User: The target is the Holliday junction branch migration complex subunit RuvA, from Pseudomonadota.

Target sequence: MIGRLRGIIIEKQPPLVLIEVGGVGYEVHMPMTCFYELPEAGQEAIVFTHFVVREDAQLLYGFNNKQERTLFKELIKTNGVGPKLALAILSGMSAQQFVNAVEREEVGALVKLPGIGKKNRRTLDC

Starting minibinder: SEKEELLEVMRRAARAFDNMAIQFLNEVLEEAAGREDAEEIVAEAVRIVLKLRRALMRALRRVIRKVILGEEGEEEEDEDEDEDQ

A model of the two together, with the target as the first chain:
Amino acid sequence: MIGRLRGIIIEKQPPLVLIEVGGVGYEVHMPMTCFYELPEAGQEAIVFTHFVVREDAQLLYGFNNKQERTLFKELIKTNGVGPKLALAILSGMSAQQFVNAVEREEVGALVKLPGIGKKNRRTLDC
Amino acid sequence: SEKEELLEVMRRAARAFDNMAIQFLNEVLEEAAGREDAEEIVAEAVRIVLKLRRALMRALRRVIRKVILGEEGEEEEDEDEDEDQ
């Protein structure tokens, strides 16, 4: 289990950050509030991580402190709350970002909500 | 202290959810205005918000019990035989 990374930020593509540690680049998914606190590329960062393994994916979720990680881990144990929705809850995302996260994790629920946030439906969302 | 920091993170998460939910519902109301199915759309949005708020409250209660009060939760823990409270 990967619990913490200390490395050099190589690339920032919100909500993803690529952190290099000893020549290995780790892709870390972060809440936007955590992401905005990261230094610029080329600088060192420390992130606390939660490692999730799925059949076809291995994912790292990152946080600025252990307390945010603790709450994230409890959120994703809750039925109907997956990692993307948990990140949205923790980040204080815009209504558009919230809709996108719910839509991806509770597919049937948002199919009936027409046009919500459609003007700005990409790039700034996780 | 670490407990105080965790309580603050929990307060921020609850506040952030409520603010986001209000903004979401306002957008739903604006998009539903004048539609024949407006009541159905709004009801579904409210159902989603309440369901997710309940999920957040359950998670917060688990954190309080497990981390702040020191009780063991529902997740698998390392069981060192001599470290139970």

Reply: All structures and outcomes here are computed predictions, untested by experiment.

User: What does Leu56Pro in the binder do to predicted binding?

Reply: Leu56, in the binder's second helix, grazes target Leu75 and Ile89. The swap greatly impairs predicted binding. No reliable bound arrangement emerges, probably because proline lacks the backbone hydrogen bond donor that a helix needs.

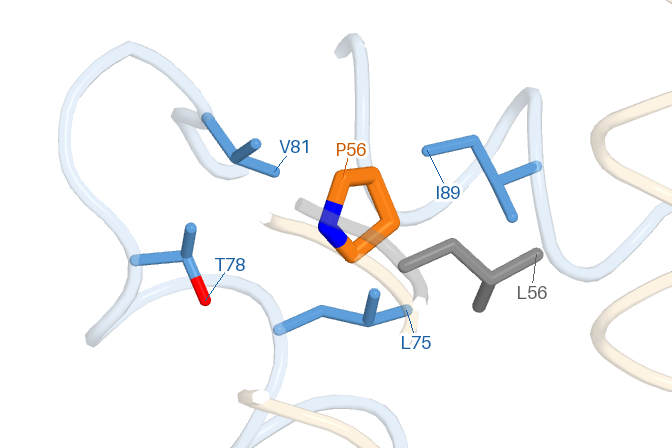
Leu56Pro laid onto the earlier pose, with the old side chain gray, the new one orange, and target Leu75, Thr78, Val81 and Ile89 blue. The close-ups each come from a single predicted structure, whose polar contacts are dashed; the text follows the consensus of the predictions, so the two can differ.

User: Is Val28Tyr predicted to bind worse?

Reply: Val28, in the first helix, only brushes target Ile116. The variant is predicted to bind about equally, so valine stays. Tyrosine reaches target Leu113, Pro114 and Ile116, but the added contact brings no evident benefit.

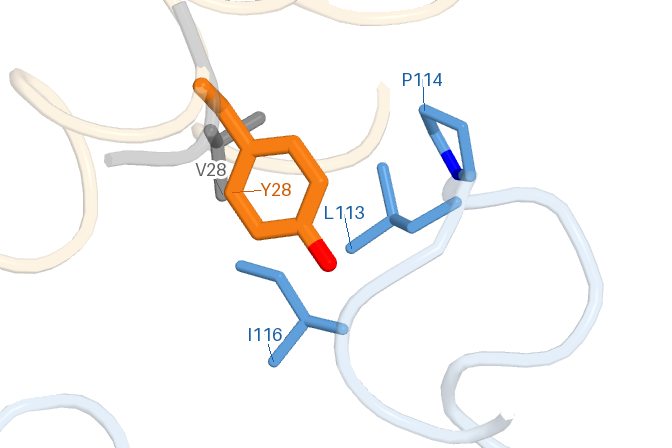
Val28Tyr with target Leu113, Pro114 and Ile116.

User: Would dropping Met20Leu mean missing a predicted gain in binding?

Reply: Met20, in the first helix, rests against target Met93 and Phe98. Predicted binding is about the same, so the swap can go. Leucine keeps both partners and adds target Ser94, apparently serving as a hydrophobic substitute of similar size.

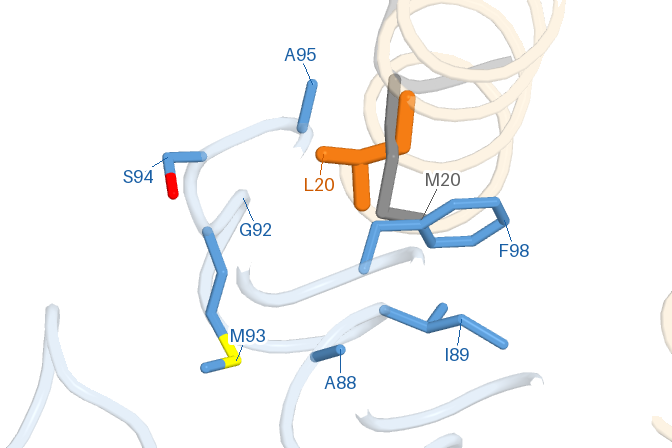
Met20Leu with target residues including Met93, Ser94 and Phe98.

User: How does Ala16Asn compare with the best design so far?

Reply: Ala16, in the first helix, scarcely reaches target Ile89 and Gly92. The variant far outperforms the starting design in predicted affinity and is carried forward. Asparagine hydrogen bonds to the target backbone at Ile89 and Leu90 and sits against Gly92. Its amide likely anchors the helix in a way that alanine's methyl group cannot.

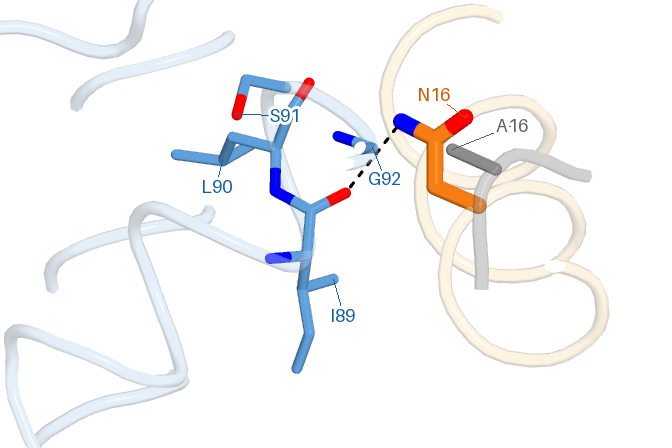
Ala16Asn with target Ile89, Leu90, Ser91 and Gly92.

User: What effect does Phe24Tyr have?

Reply: Phe24, in the first helix, contacts target Phe98, Val99, Leu110 and Ile116. The swap leaves predicted binding essentially unchanged and is not adopted at this step. Tyrosine retains all those partners except Leu110, suggesting that the ring does the work here.

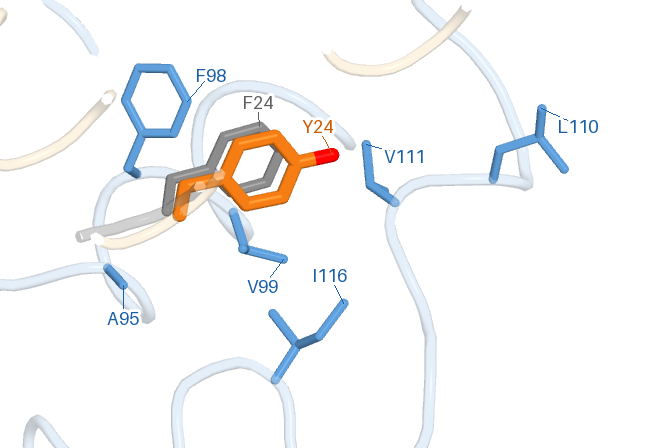
Phe24Tyr with target residues including Phe98, Val99, Leu110 and Ile116.

User: Is Phe17Leu expected to weaken binding?

Reply: Phe17, in the first helix, leans on target Ile89. Predicted binding is worse, so phenylalanine stays. Leucine loses that contact and only skims target Phe98. It is hydrophobic too, but probably too small to fill the ring's space.

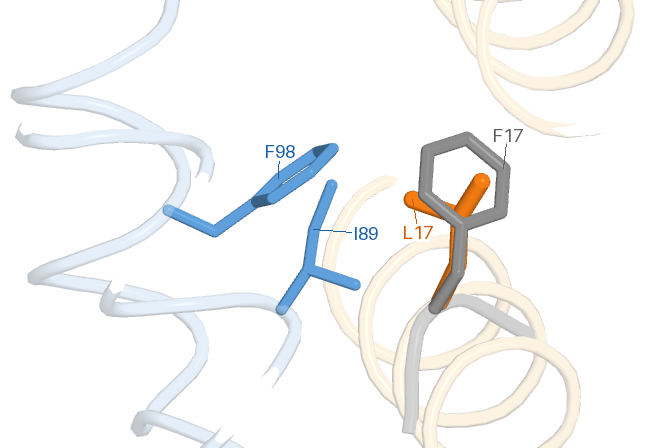
Phe17Leu with target Ile89 and Phe98.

User: I'm tempted to drop Ala59Leu. Would I miss an improvement?

Reply: Ala59, in the second helix, sits against target Leu75. Drop the swap, since predicted binding declines sharply. The variant has no dependable placement on the target. A likely explanation is that the helices approach too closely here to admit leucine.

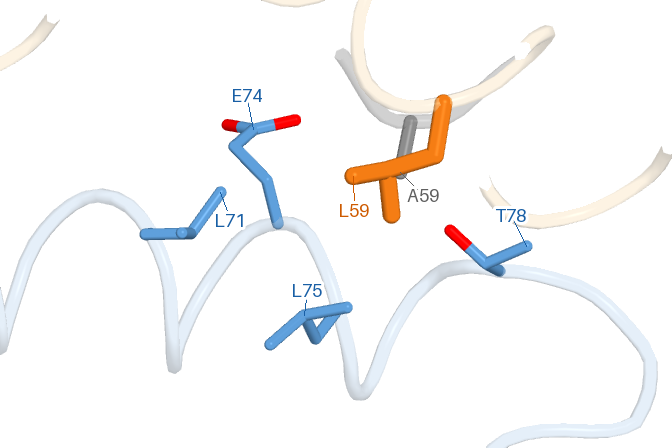
Ala59Leu with target Leu71, Glu74, Leu75 and Thr78.

User: How does Val9Phe compare in computed affinity?

Reply: Val9, in the first helix, touches target Glu68 and Leu71. The variant is predicted to fall far short of the best design so far. Phenylalanine meets the same residues, but binder Arg12 loses its salt bridge to target Glu68, and binder Asn16 its hydrogen bond to target Ile89. The bulky ring may wedge the helix away.

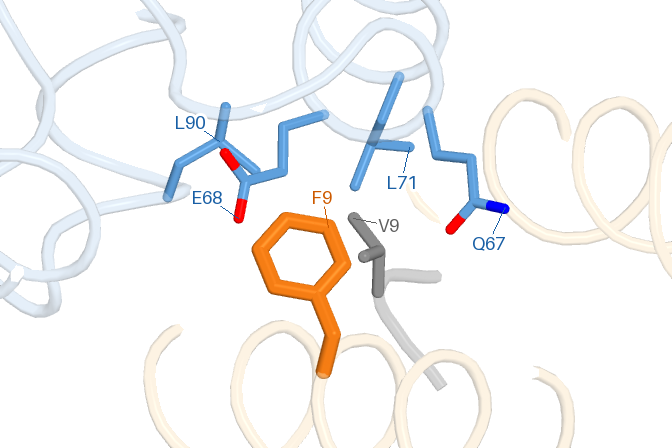
Val9Phe with target Gln67, Glu68, Leu71 and Leu90.

User: Explain what Met20Trp does to predicted binding.

Reply: Binder Met20 still lies against target Met93 and Phe98. The swap severely impairs modelled binding. Tryptophan keeps only Phe98, while binder Phe17 loses target Ile89 and binder Phe24 loses target Phe98 and Ile116. Since leucine is tolerated, excess size probably disturbs the neighbouring packing.

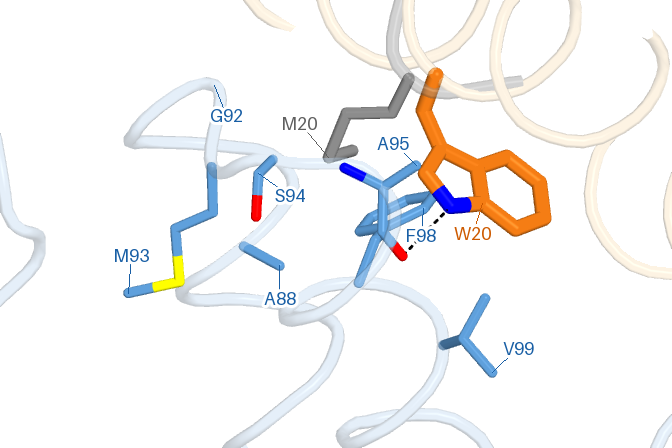
Met20Trp with target residues including Ala88, Met93 and Phe98.

User: Is Leu6Phe with Glu44Ser expected to bind worse?

Reply: Leu6, in the first helix, contacts target Gln67 and Thr70, while Glu44, in the second, grazes target Glu106, Gly108 and Ala109. The pair is predicted to bind worse and is set aside. Phenylalanine keeps leucine's partners, serine brushes Ala109, and binder Asp37 loses a salt bridge to target Lys112. This step cannot separate the two swaps' effects.

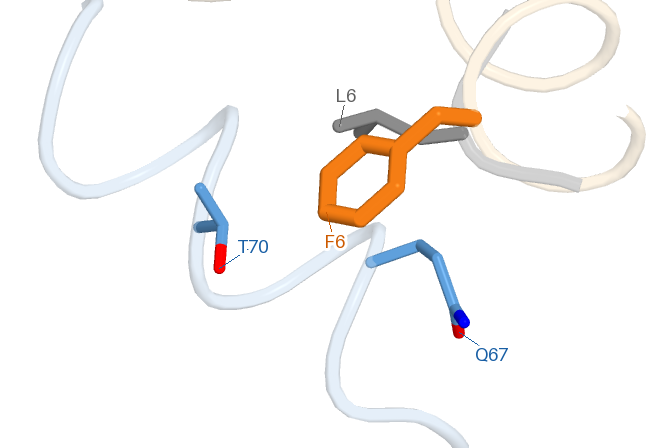
Leu6Phe with target Gln67 and Thr70.

User: Would skipping Glu31Tyr with Asp78Asn cost me a gain in modelled binding?

Reply: Glu31, in the first helix, touches target Leu113 and forms a salt bridge with Lys119. Asp78, in the binder's tail, just reaches target Asn79. Expected binding is about the same, so both swaps can go. Tyrosine settles against target Ile116, and asparagine makes no lasting contact. The original salt bridge appears dispensable.

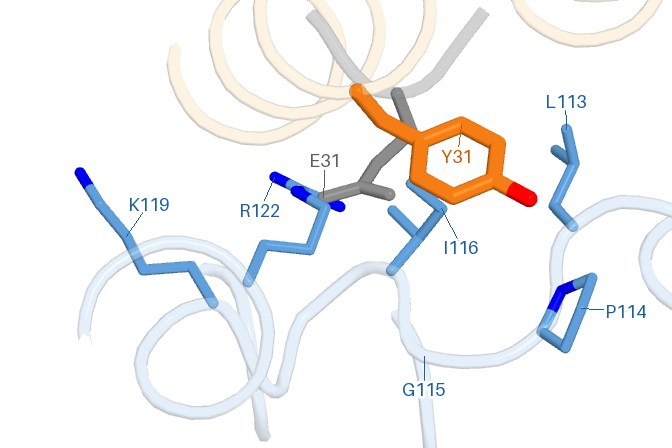
Glu31Tyr with target residues including Leu113, Ile116 and Lys119.

User: How does Ile48Lys measure up?

Reply: Ile48, in the second helix, contacts target Glu106, Val107 and Leu110. The variant outperforms the best design so far in predicted affinity, so Lys48 joins Asn16. Lysine lies against target Val102, as binder Phe24 and Leu52 now do, and binder Ala21 gains target Phe98. Its hydrocarbon stem can pack while its charge may suit the nearby target glutamates, though no salt bridge appears at this step.

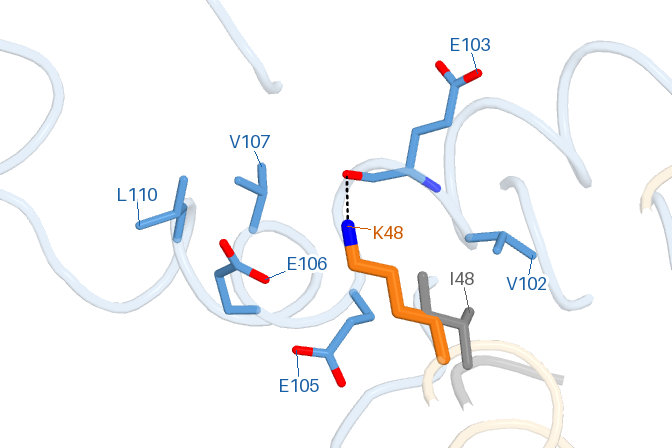
Ile48Lys with target residues including Val102, Glu103, Glu105 and Glu106.

User: What do Arg12His and Lys66Asp do together?

Reply: Arg12, in the first helix, forms a salt bridge with target Glu68. Lys66, in the second, forms one with target Glu74, although it also lies near the target's positive Lys77. The pair greatly impairs predicted binding. Neither replacement holds a steady contact, so losing both bridges is the likely cause, with each swap's share unknown.

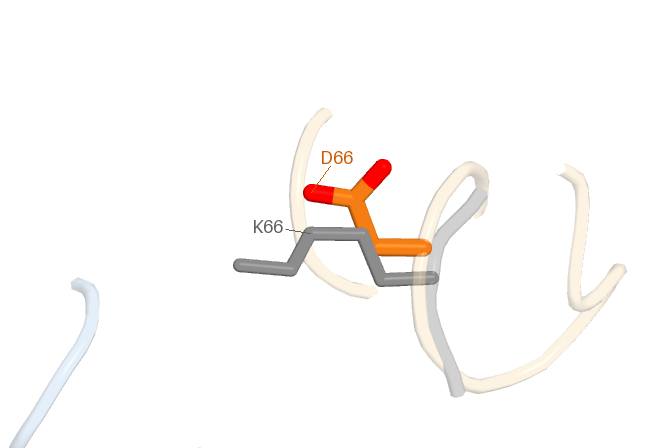
Lys66Asp, with the old binder laid onto the new pose and no target residue near enough to draw.

User: Is Phe24Tyr with Glu44Arg predicted to bind worse?

Reply: Binder Phe24 now touches target Phe98, Val99 and Val102, while binder Glu44 has no stable target partner. The pair is predicted to bind better, and both swaps are carried forward. Tyrosine keeps those contacts and hydrogen bonds to target Glu103, arginine brushes target Val107, and binder Lys48 gains a salt bridge to that same Glu103. These polar bonds plausibly help, but neither swap earns sole credit: the neutral result for Phe24Tyr alone comes from a design without Lys48.

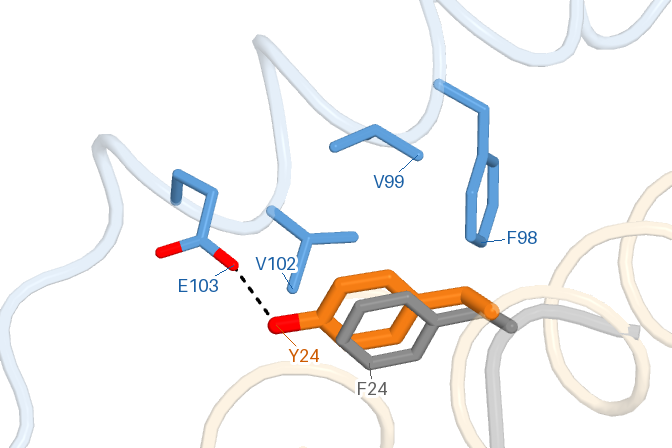
Phe24Tyr with target Phe98, Val99, Val102 and Glu103.

User: If I drop Arg58Pro with Ala59Ile, do I miss a predicted improvement?

Reply: In the second helix, Arg58 lightly touches target Thr78 and Asn79, and Ala59 rests on target Leu75. Drop the pair, as predicted binding declines steeply. No trustworthy bound structure results. Proline could break the helix, and isoleucine could crowd the target as leucine seems to at position 59. Either might suffice.

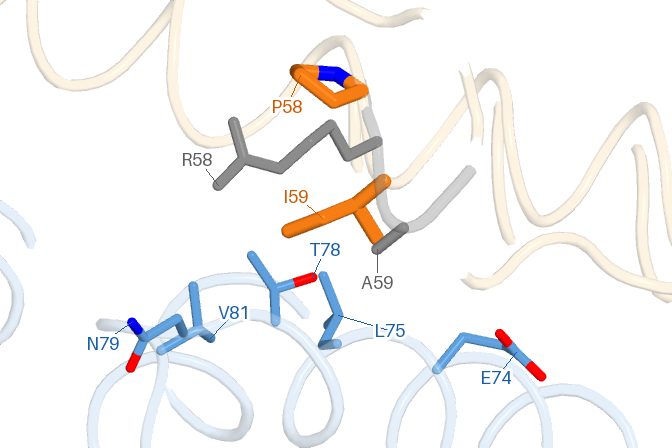
Arg58Pro and Ala59Ile with target Glu74, Leu75, Thr78, Asn79 and Val81.

User: How does Ala21Ile compare with the best design so far?

Reply: Ala21, in the first helix, fits against target Phe98. The variant falls far short in predicted affinity. Isoleucine only grazes that ring, and binder Tyr24 loses its hydrogen bond to target Glu103. The branched side chain probably spoils a close fit.

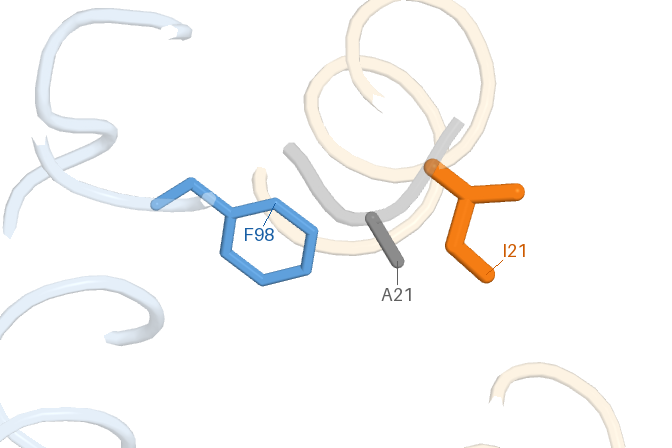
Ala21Ile with target Phe98.

User: What does Leu56Gly do to modelled binding?

Reply: Binder Leu56 still makes only light contact with target Leu75 and Ile89. The swap greatly impairs predicted binding. Glycine just reaches Leu75, and contacts shift around binder Tyr24, Arg47 and Lys48. Such light contacts hardly explain the loss. Glycine and proline both favor helices poorly and remove hydrophobic bulk, so leucine may support the binder's own fold.

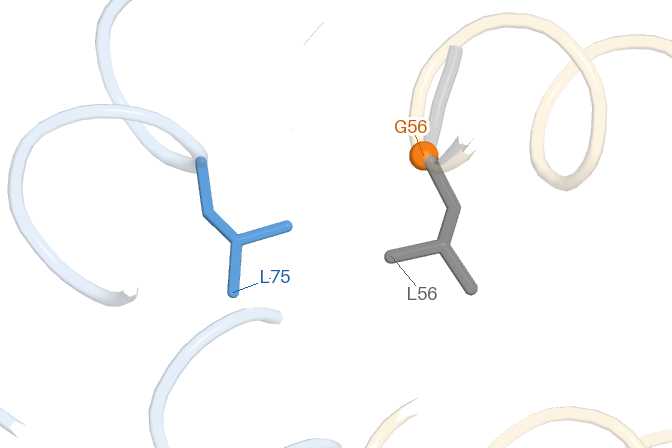
Leu56Gly with target Leu75, the old binder laid onto the new pose.

User: Which design is best overall?

Reply: It carries Ala16Asn, Phe24Tyr, Glu44Arg and Ile48Lys. It is predicted to bind far better than the start, with a confidently modelled interface.

Its sequence is: SEKEELLEVMRRAARNFDNMAIQYLNEVLEEAAGREDAEEIVARAVRKVLKLRRALMRALRRVIRKVILGEEGEEEEDEDEDEDQ

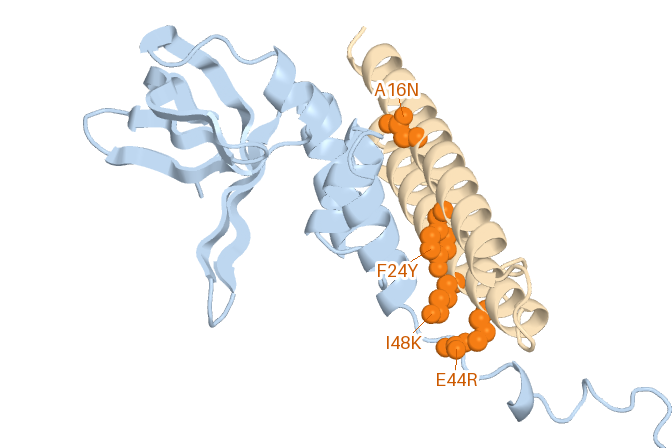
The whole final complex, with the target pale blue, the binder pale orange and side chains that differ from the start as orange spheres.

User: What does this target want from a binder?

Reply: The predictions favor two intact helices presenting a snug hydrophobic face with polar anchors. The clearest anchor is binder Asn16, whose amide bonds to the target backbone at Ile89 and Leu90. Around target Phe98, they favor an aromatic ring at binder position 17, a medium hydrophobic side chain at 20, a small one at 21 and another aromatic ring at 24.

Toward the edges, they favor partners for the target's glutamates. Binder Lys48 and Tyr24 meet target Glu103, binder Arg12 meets target Glu68, and binder Arg62 meets target Glu74, although no swap tests Arg62. The evidence for binder Arg12, Arg44 and Lys66 comes only from paired swaps.

The predictions disfavor extra bulk at binder positions 9, 20, 21 and 59, proline or glycine in place of Leu56, and removing the positive charges at 12 and 66 together. Adding tyrosine near target Ile116, at binder position 28 or 31, offers no predicted gain.